# Designing a minibinder for a Variovorax putative zinc- or iron-chelating domain-containing protein

Target sequence: MIWLQRAASAWARPLEDVGACRSGCAHCCHIAVTISRVEAARLARASGRSLNMPTHPVRLDALETEADVINAQETLQQLPTPSPCPFLVRETCSVYEHRPIACRVLVNLDDDDLLCRHAPTYSAEVPYADARAIKALALSAQASSEFADIRDFFPA

Starting binder: NITSYLKRQALSSTKSLQREIKRLRKNPKSERTRRLAEVLEKNLKINEKIAKFLSPYLDFFSRIFA

Predicted starting complex, target first:
Amino acid sequence: MIWLQRAASAWARPLEDVGACRSGCAHCCHIAVTISRVEAARLARASGRSLNMPTHPVRLDALETEADVINAQETLQQLPTPSPCPFLVRETCSVYEHRPIACRVLVNLDDDDLLCRHAPTYSAEVPYADARAIKALALSAQASSEFADIRDFFPA
Amino acid sequence: NITSYLKRQALSSTKSLQREIKRLRKNPKSERTRRLAEVLEKNLKINEKIAKFLSPYLDFFSRIFA
């Protein structure tokens, strides 16, 4: 896990240098965030919070067709509750050094954060960097894992 | 098959990125546009390595980002 998270951060760094993402920005804490059970366990240890097992996680090894994968992605893009990320504390990420891969590779390539301020939904047209390659690598490395939104692993 | 789908996604990303870089280079109207194109070219090289070495070559990818 740590090598995948480090790879994600290294992948993102040059993009961050030209994009709108800045330290202390919390706009992405208000949208859906898919994490693996392995990442959830790491966050639980780092924060001392209890880990909840989601009722209906996405299991990659159970996805048989391309349509199954597309449907799973659409489901995971839906915000399960209107609440912000459970680790957003006083407008900052309380687990920043332990961020999931999804939070590391989400880079706004616009010259300001205007679209991010209105992106509590997947329908906002924020010009994010195309992270399909690094996400494909991370999913391949975690093919036997369970995935859900961070709010399902850490309910309010 | 999830592995085949993921490889196709990585390749599709590479093709999309190539088109975007070409578009930016055709109309280099600002310094930011130039910088973005340069950064995306660097990102393209990384993404090409990922697409080539997906699955059994994760160790190689580790070394590139270490």

All structures and binding effects here are model predictions, not experimental findings.

## Step 1

The predicted affinity conferred by the binder swaps N1F/R8D/L58I/A66I falls far below that of the template, our best design so far. The variant cannot be placed reliably on the target. In the template, Arg8 on the first helix forms a salt bridge with target Glu66, so an aspartate could turn attraction into repulsion. Leu58 also rests against target Ala141, while the terminal residues make little contact. Any of the swaps could contribute, and none is kept.

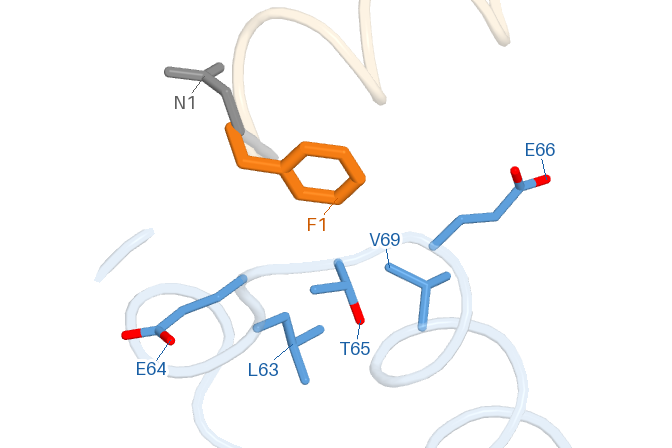
N1F near target Leu63, Glu64, Thr65, Glu66 and Val69, with the old side chain gray, the new one orange and the target's residues blue. Only one of the repeated predictions is pictured each time, with dashes for its possible hydrogen bonds; the discussion ignores those that don't recur across predictions.

## Step 2

With I2V/A10G, the binder is predicted to grip the target far less well. The smaller Val2 loses target Val69, and Gly10 gives up target Ala133, only grazing Arg132. The binder shifts, and despite new contacts elsewhere, its Tyr5 and Ser13 lose hydrogen bonds to target Gln73 and Asp130. Glycine removes a methyl group and tends to loosen helices, making it a plausible cause. The template stays.

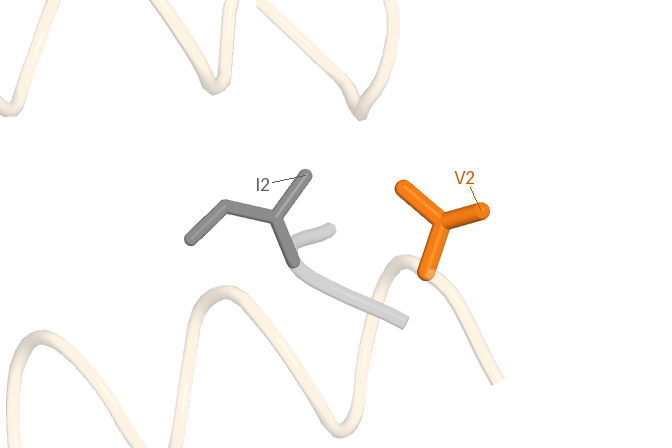
I2V with the old binder laid onto the new pose, where no target residue is near enough to draw.

## Step 3

Consider L6S/L36H/L58R/F65Y. This set badly hurts predicted binding, leaving no dependable binding mode. Each swap adds polarity to a hydrophobic contact: Leu6 lies against target Ala136, Leu139 and Ser140, Leu36 against Leu109, Leu58 against Ala141, and Phe65 against Ala7, Ala10 and Trp11. Burying polar groups without partners is costly, which may explain the result. All are dropped.

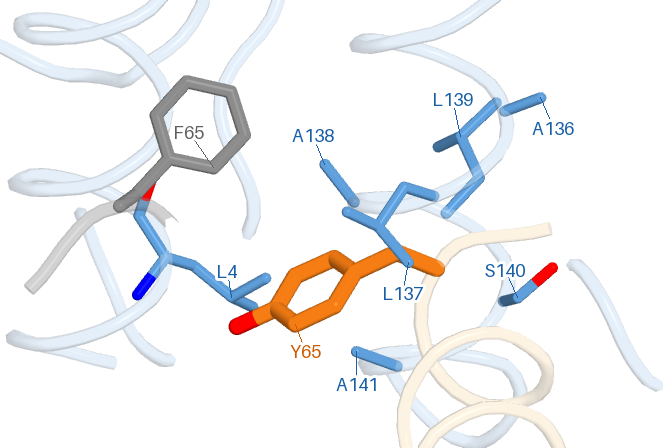
F65Y with the variant laid onto the earlier design's pose, beside target Leu4 and Ala136 through Ala141.

## Step 4

Variant L17A/L40S has much lower predicted affinity than the template. Binder position 17 has no lasting target contact before or after, and Ser40 loses only the glancing contact of Leu40 with target Leu15 and Leu109. The binder moves on the target, but the contacts do not explain so large a loss. Perhaps a leucine supports the binder's own fold. Neither swap is retained.

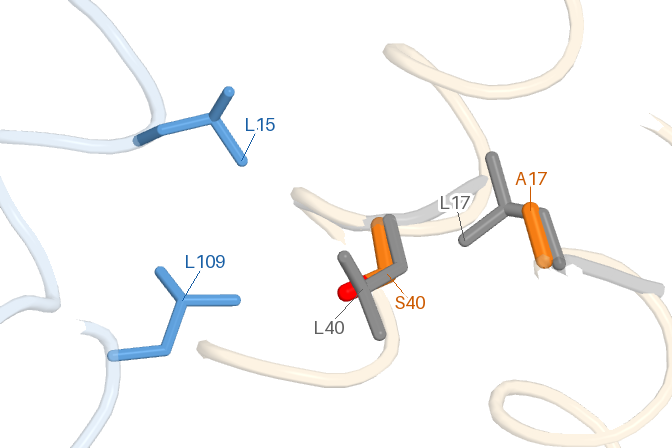
L40S and L17A, shown with target Leu15 and Leu109.

## Step 5

The predicted affinity conferred by R32H/F61M exceeds the template's. On the second helix, Arg32 hydrogen-bonds to the target backbone at Val18, Leu109 and Asp110. His32 gives up the Asp110 bond but keeps the others, stays against Asp111 and now nestles against Val18, as does binder Leu36. Met61 loses the contact Phe61 made with target Leu137. A compact ring may fit beside Val18 better than a long arginine, though the swaps are not tested separately. Both enter the template.

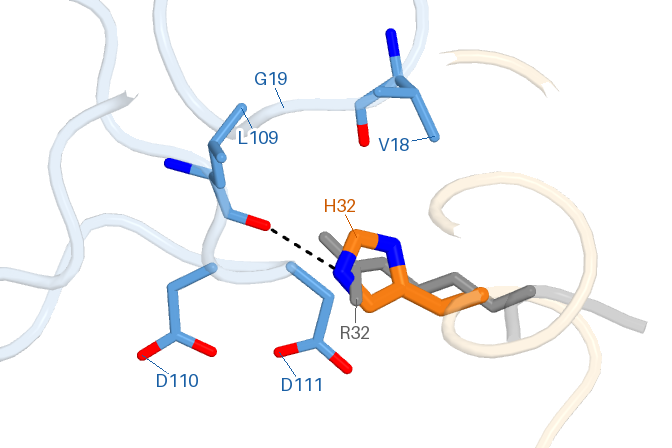
R32H among target Val18, Gly19, Leu109, Asp110 and Asp111.

## Step 6

With S12D/S13A, the binder's predicted grip is about the same. Asp12 hydrogen-bonds to target Arg132 through the backbone, without the salt bridge that their charges might suggest. Ala13 still leans on Arg132 but lacks the hydroxyl that bonded to target Asp130, and binder Ser16 loses its bond to Arg132. These polar contacts seem dispensable, perhaps because water can replace them. The template is unchanged.

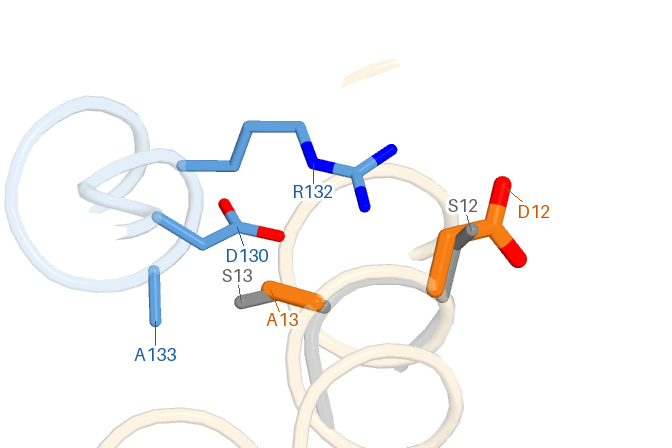
S13A and S12D beside target Asp130, Arg132 and Ala133.

## Step 7

Let's talk about L6V/R8Y/S13Q/N43Y. Together they sharply weaken predicted binding, and the model finds no convincing placement. Val6 shortens the side chain facing target Ala136, and Tyr8 cannot form the salt bridge with Glu66. Gln13 and Tyr43 add bulk where smaller residues already meet target Arg132 and Trp11, respectively. Crowding is a reasonable guess, but no single swap can be blamed. We keep the template.

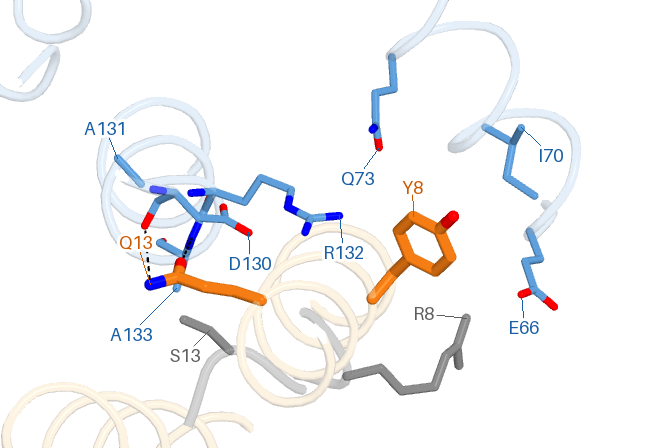
S13Q and R8Y with target Glu66, Ile70, Gln73 and Asp130 through Ala133.

## Step 8

Variant R8T/Y57D is similar to the template in predicted affinity. Thr8 forfeits the salt bridge with target Glu66, and Asp57 leaves Ser140, where Tyr57 rested. Binder Ser12 loses its bond to target Arg132, while Asn1 gains a backbone hydrogen bond with target Glu64. Neither original side chain appears essential, so losing the salt bridge is unlikely to explain steps 1 and 7 by itself. The swaps are not adopted.

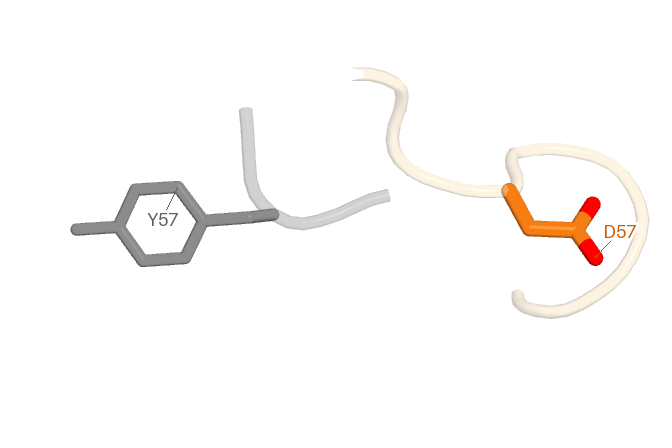
Y57D with the old binder laid onto the new pose and no target residue within drawing range.

## Step 9

The affinity conferred by S13A/P56A is predicted to surpass the template's. Ala13 again keeps its contact with target Arg132 while shedding the Asp130 hydrogen bond. Binder Ser12 and Arg35 also lose hydrogen bonds, and position 56 stays clear of the target, so the contacts do not account for the gain. Alanine favors helices and proline disrupts them, which suggests a steadier binder. Both swaps are carried forward.

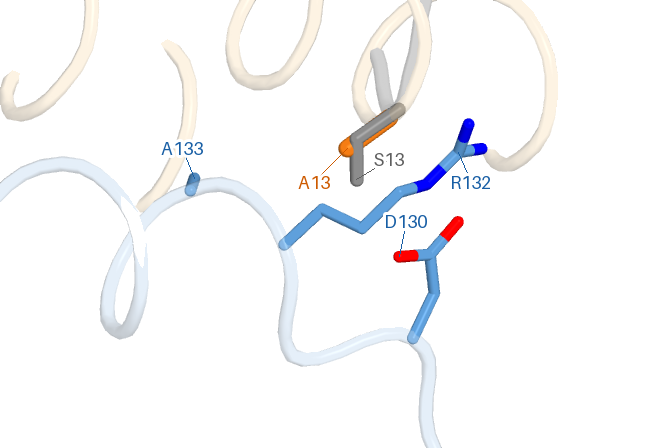
S13A next to target Asp130, Arg132 and Ala133.

## Step 10

With Y5E/A13K, the modelled grip is far worse. Glu5 still touches target Val69, but loses the tyrosine's hydrogen bond to Gln73 and brings negative charge close to Glu66. Lys13 gains a salt bridge with target Asp130 while sitting beside the positive Arg132. Binder Leu6 and Asn43 lose packing too. Repulsion probably outweighs the new ion pair, a reminder to check every neighbor of a charge. The template stands.

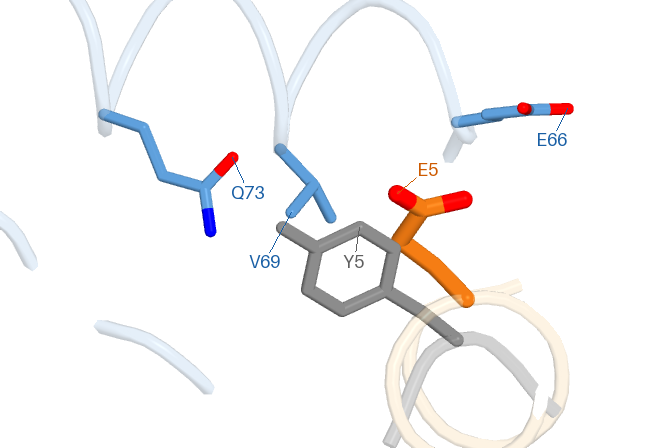
Y5E with target Glu66, Val69 and Gln73.

## Step 11

Now take Q9F/I50L, which hurts predicted binding. Phe9 covers target Arg132 and Ala136, where Gln9 only brushed Arg132. On the second helix, Leu50 retains target Ala133 and Ile134 but no longer reaches Leu137, and binder Val2's predecessor Ile2 loses target Leu60. Leucine and isoleucine are equal in size but branch differently, so this hydrophobic patch may be sensitive to shape. The phenylalanine could also be responsible. Both are discarded.

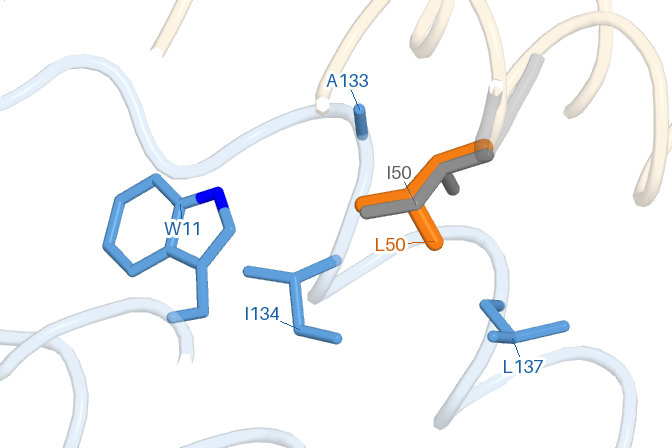
I50L among target Trp11, Ala133, Ile134 and Leu137.

## Step 12

For variant Y5N/L36R, predicted affinity is lower than the template's. Asn5 preserves the Val69 contact and Gln73 hydrogen bond with the target, though with less surface than tyrosine. Arg36 hydrogen-bonds to the target backbone at Val18 and Leu109 and forms a salt bridge with Asp111. Meanwhile binder His32 loses its hold on Leu109 and Asp111, so the arginine seems to displace its neighbor more than add to it. Neither swap stays.

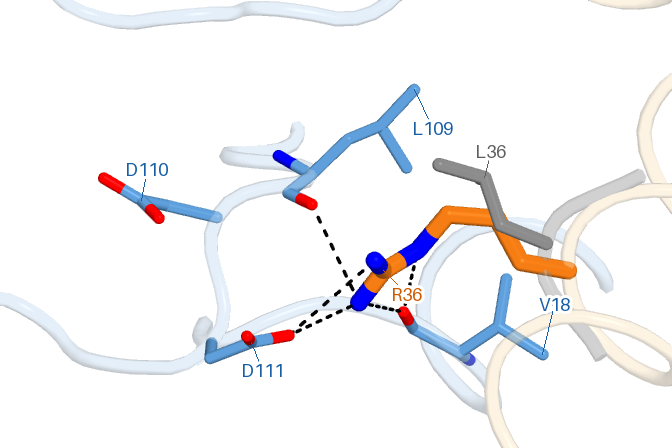
L36R facing target Val18, Leu109, Asp110 and Asp111.

## Step 13

The computed affinity conferred by I2V/V39A/L40S/K42E exceeds that of the template. Where Ile2 touched only target Leu60, Val2 also fits against Leu63, Glu64, Thr65 and Val69. Ala39 keeps target Pro14, Leu15 and Val18, Glu42 newly meets Pro14, and Ser40 merely skims Leu15. Binder Tyr5 gains target Ile70, and Arg35 and Asn43 gain hydrogen bonds to the target backbone, although Leu6 and His32 lose some contacts.

Smaller side chains may let the helices seat more closely, but the credit belongs to the set, which becomes the new template. Its inclusion of I2V and L40S points toward A10G and L17A as the liabilities in steps 2 and 4, though the background has since changed.

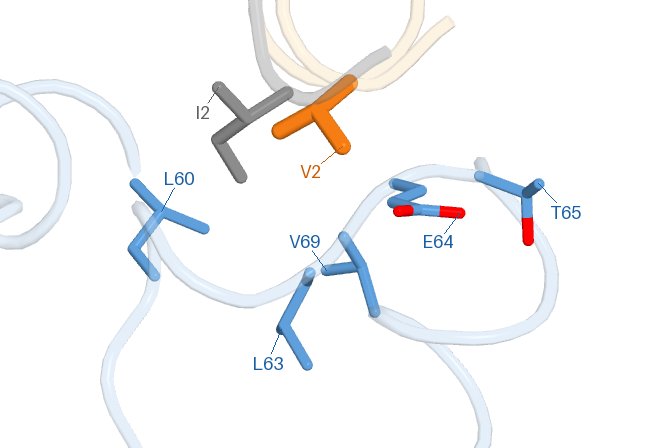
I2V beside target Leu60, Leu63, Glu64, Thr65 and Val69.

## Step 14

With R8Q/L36F, the binder is expected to hold the target less well. Gln8 loses the Glu66 salt bridge, a loss tolerated in step 8. Phe36 keeps target Leu109 but loses Val18, and binder His32 loses both its Val18 contact and its hydrogen bond to Leu109. As with arginine, a larger residue at position 36 seems to unsettle His32. The template remains.

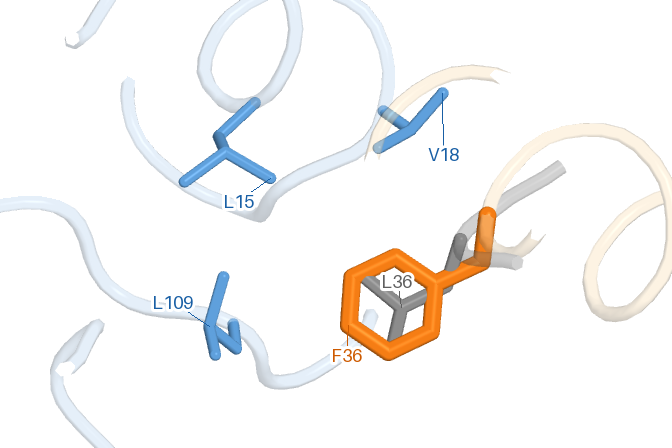
L36F near target Leu15, Val18 and Leu109.

## Step 15

Let's look at F53I/Y57L. The pair leaves predicted binding essentially unchanged. Ile53 takes over the contact with target Leu137, and Leu57 those with Ser140 and Ala141, while binder Leu6 trades target Ala136 for Leu60. This stretch of the second helix apparently has no need for aromatic rings. With no gain, the swaps are left out.

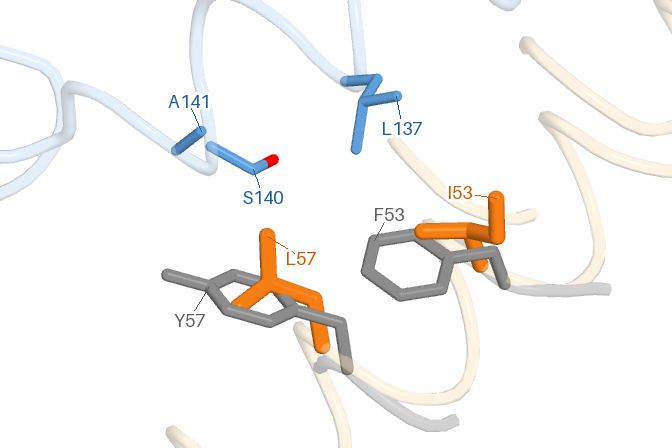
Y57L and F53I against target Leu137, Ser140 and Ala141.

## Step 16

Variant A13Y/L54V has far lower computed affinity than the template. Tyr13 spreads over target Asp130 and Arg132, while the shorter Val54 keeps Leu137 but loses Ala136. Binder Ala10 parts from target Ala133, and Val2 from Thr65. The ring may wedge the first helix away, consistent with the poor results of the glutamine and lysine variants at position 13, although each carries other swaps. Both changes are rejected.

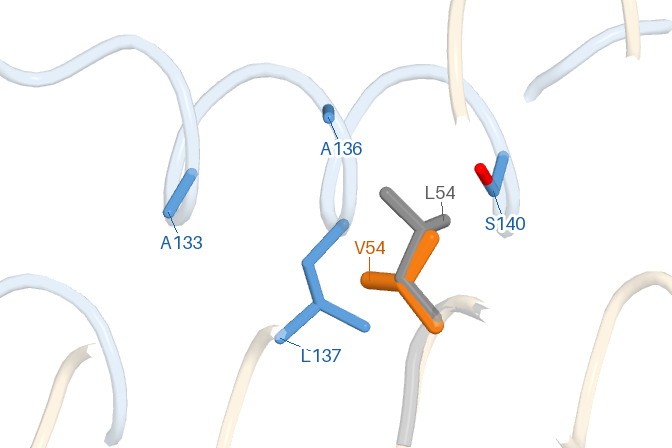
L54V with target Ala133, Ala136, Leu137 and Ser140.

## Step 17

The predicted affinity conferred by A39E/N43D trails the template's by a wide margin, and no trustworthy complex emerges. In the template, Ala39 sits against target Pro14, Leu15 and Val18, while Asn43 lies on Trp11 and Leu15 and hydrogen-bonds to the Trp11 backbone. The swaps put negative charges on this largely nonpolar surface, and aspartate lacks the amide that donates hydrogen bonds. Either could be costly, and the template is retained.

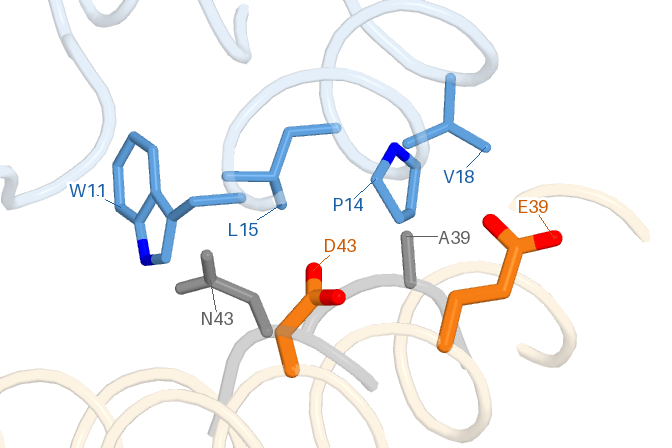
N43D and A39E by target Trp11, Pro14, Leu15 and Val18.

## Step 18

With Q9E/S40L, the modelled grip is much the same. Glu9 turns a packing contact with target Arg132 into a salt bridge. The restored Leu40 only grazes target Leu15 and Leu109, and binder Ala39 loses Pro14. The ion pair may barely repay the cost of shedding water, or the swaps may offset each other. Neither is adopted.

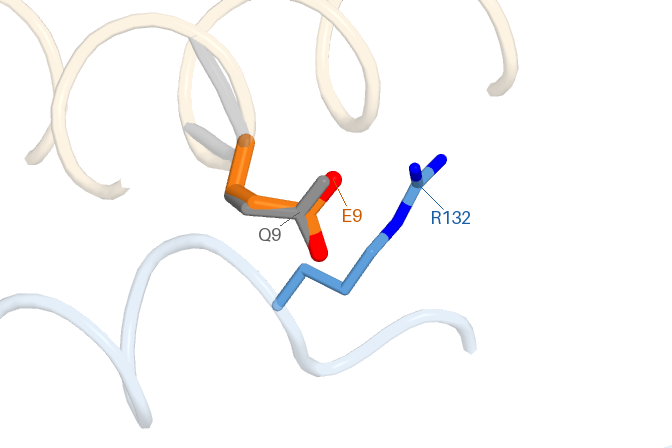
Q9E beside target Arg132.

## The best design

The template from step 13 is the best overall. It carries I2V/S13A/R32H/V39A/L40S/K42E/P56A/F61M and is predicted to bind far better than the starting design, through a confidently modelled interface.

Final binder: NVTSYLKRQALSATKSLQREIKRLRKNPKSEHTRRLAEASEENLKINEKIAKFLSAYLDFMSRIFA

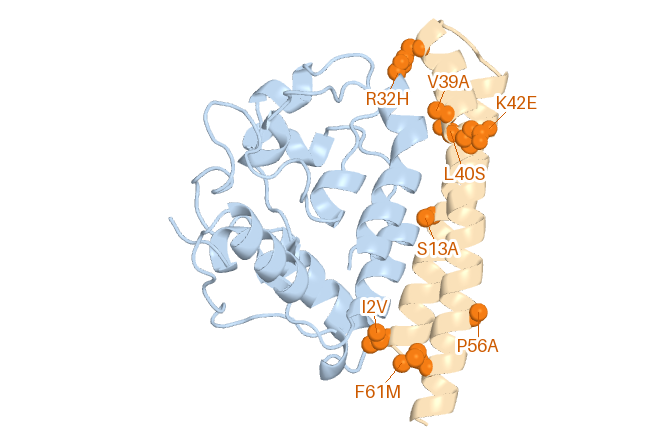
The final complex, with the target pale blue, the binder pale orange and side chains that differ from the start as orange spheres.

## What this target wants

On the first helix, the predictions favor a compact hydrophobic Val2 near target Leu60 and Val69, Tyr5 reaching Gln73, and Leu6 against Ala136. Alanines at positions 10 and 13 suit the close approach to target Ala133 and Arg132.

On the second helix, they favor His32 bonding to the target's Leu109 backbone, with Leu36 and a small Ala39 against Val18, and a neutral Asn43 at Trp11. Ile50 and Leu54 cover the hydrophobic patch around target Leu137. Positions 53 and 57 accept aromatic or aliphatic side chains, and salt bridges from positions 8 and 9 appear optional.

Because swaps come in groups, these preferences are inferences. The predictions argue against bulk at binder positions 13 and 36, acids at 39 and 43, like charges beside target Glu66 or Arg132, and polar replacements for the hydrophobic contact residues. They also seem to favor well-supported helices, with Leu17 retained and without glycine at 10 or proline at 56.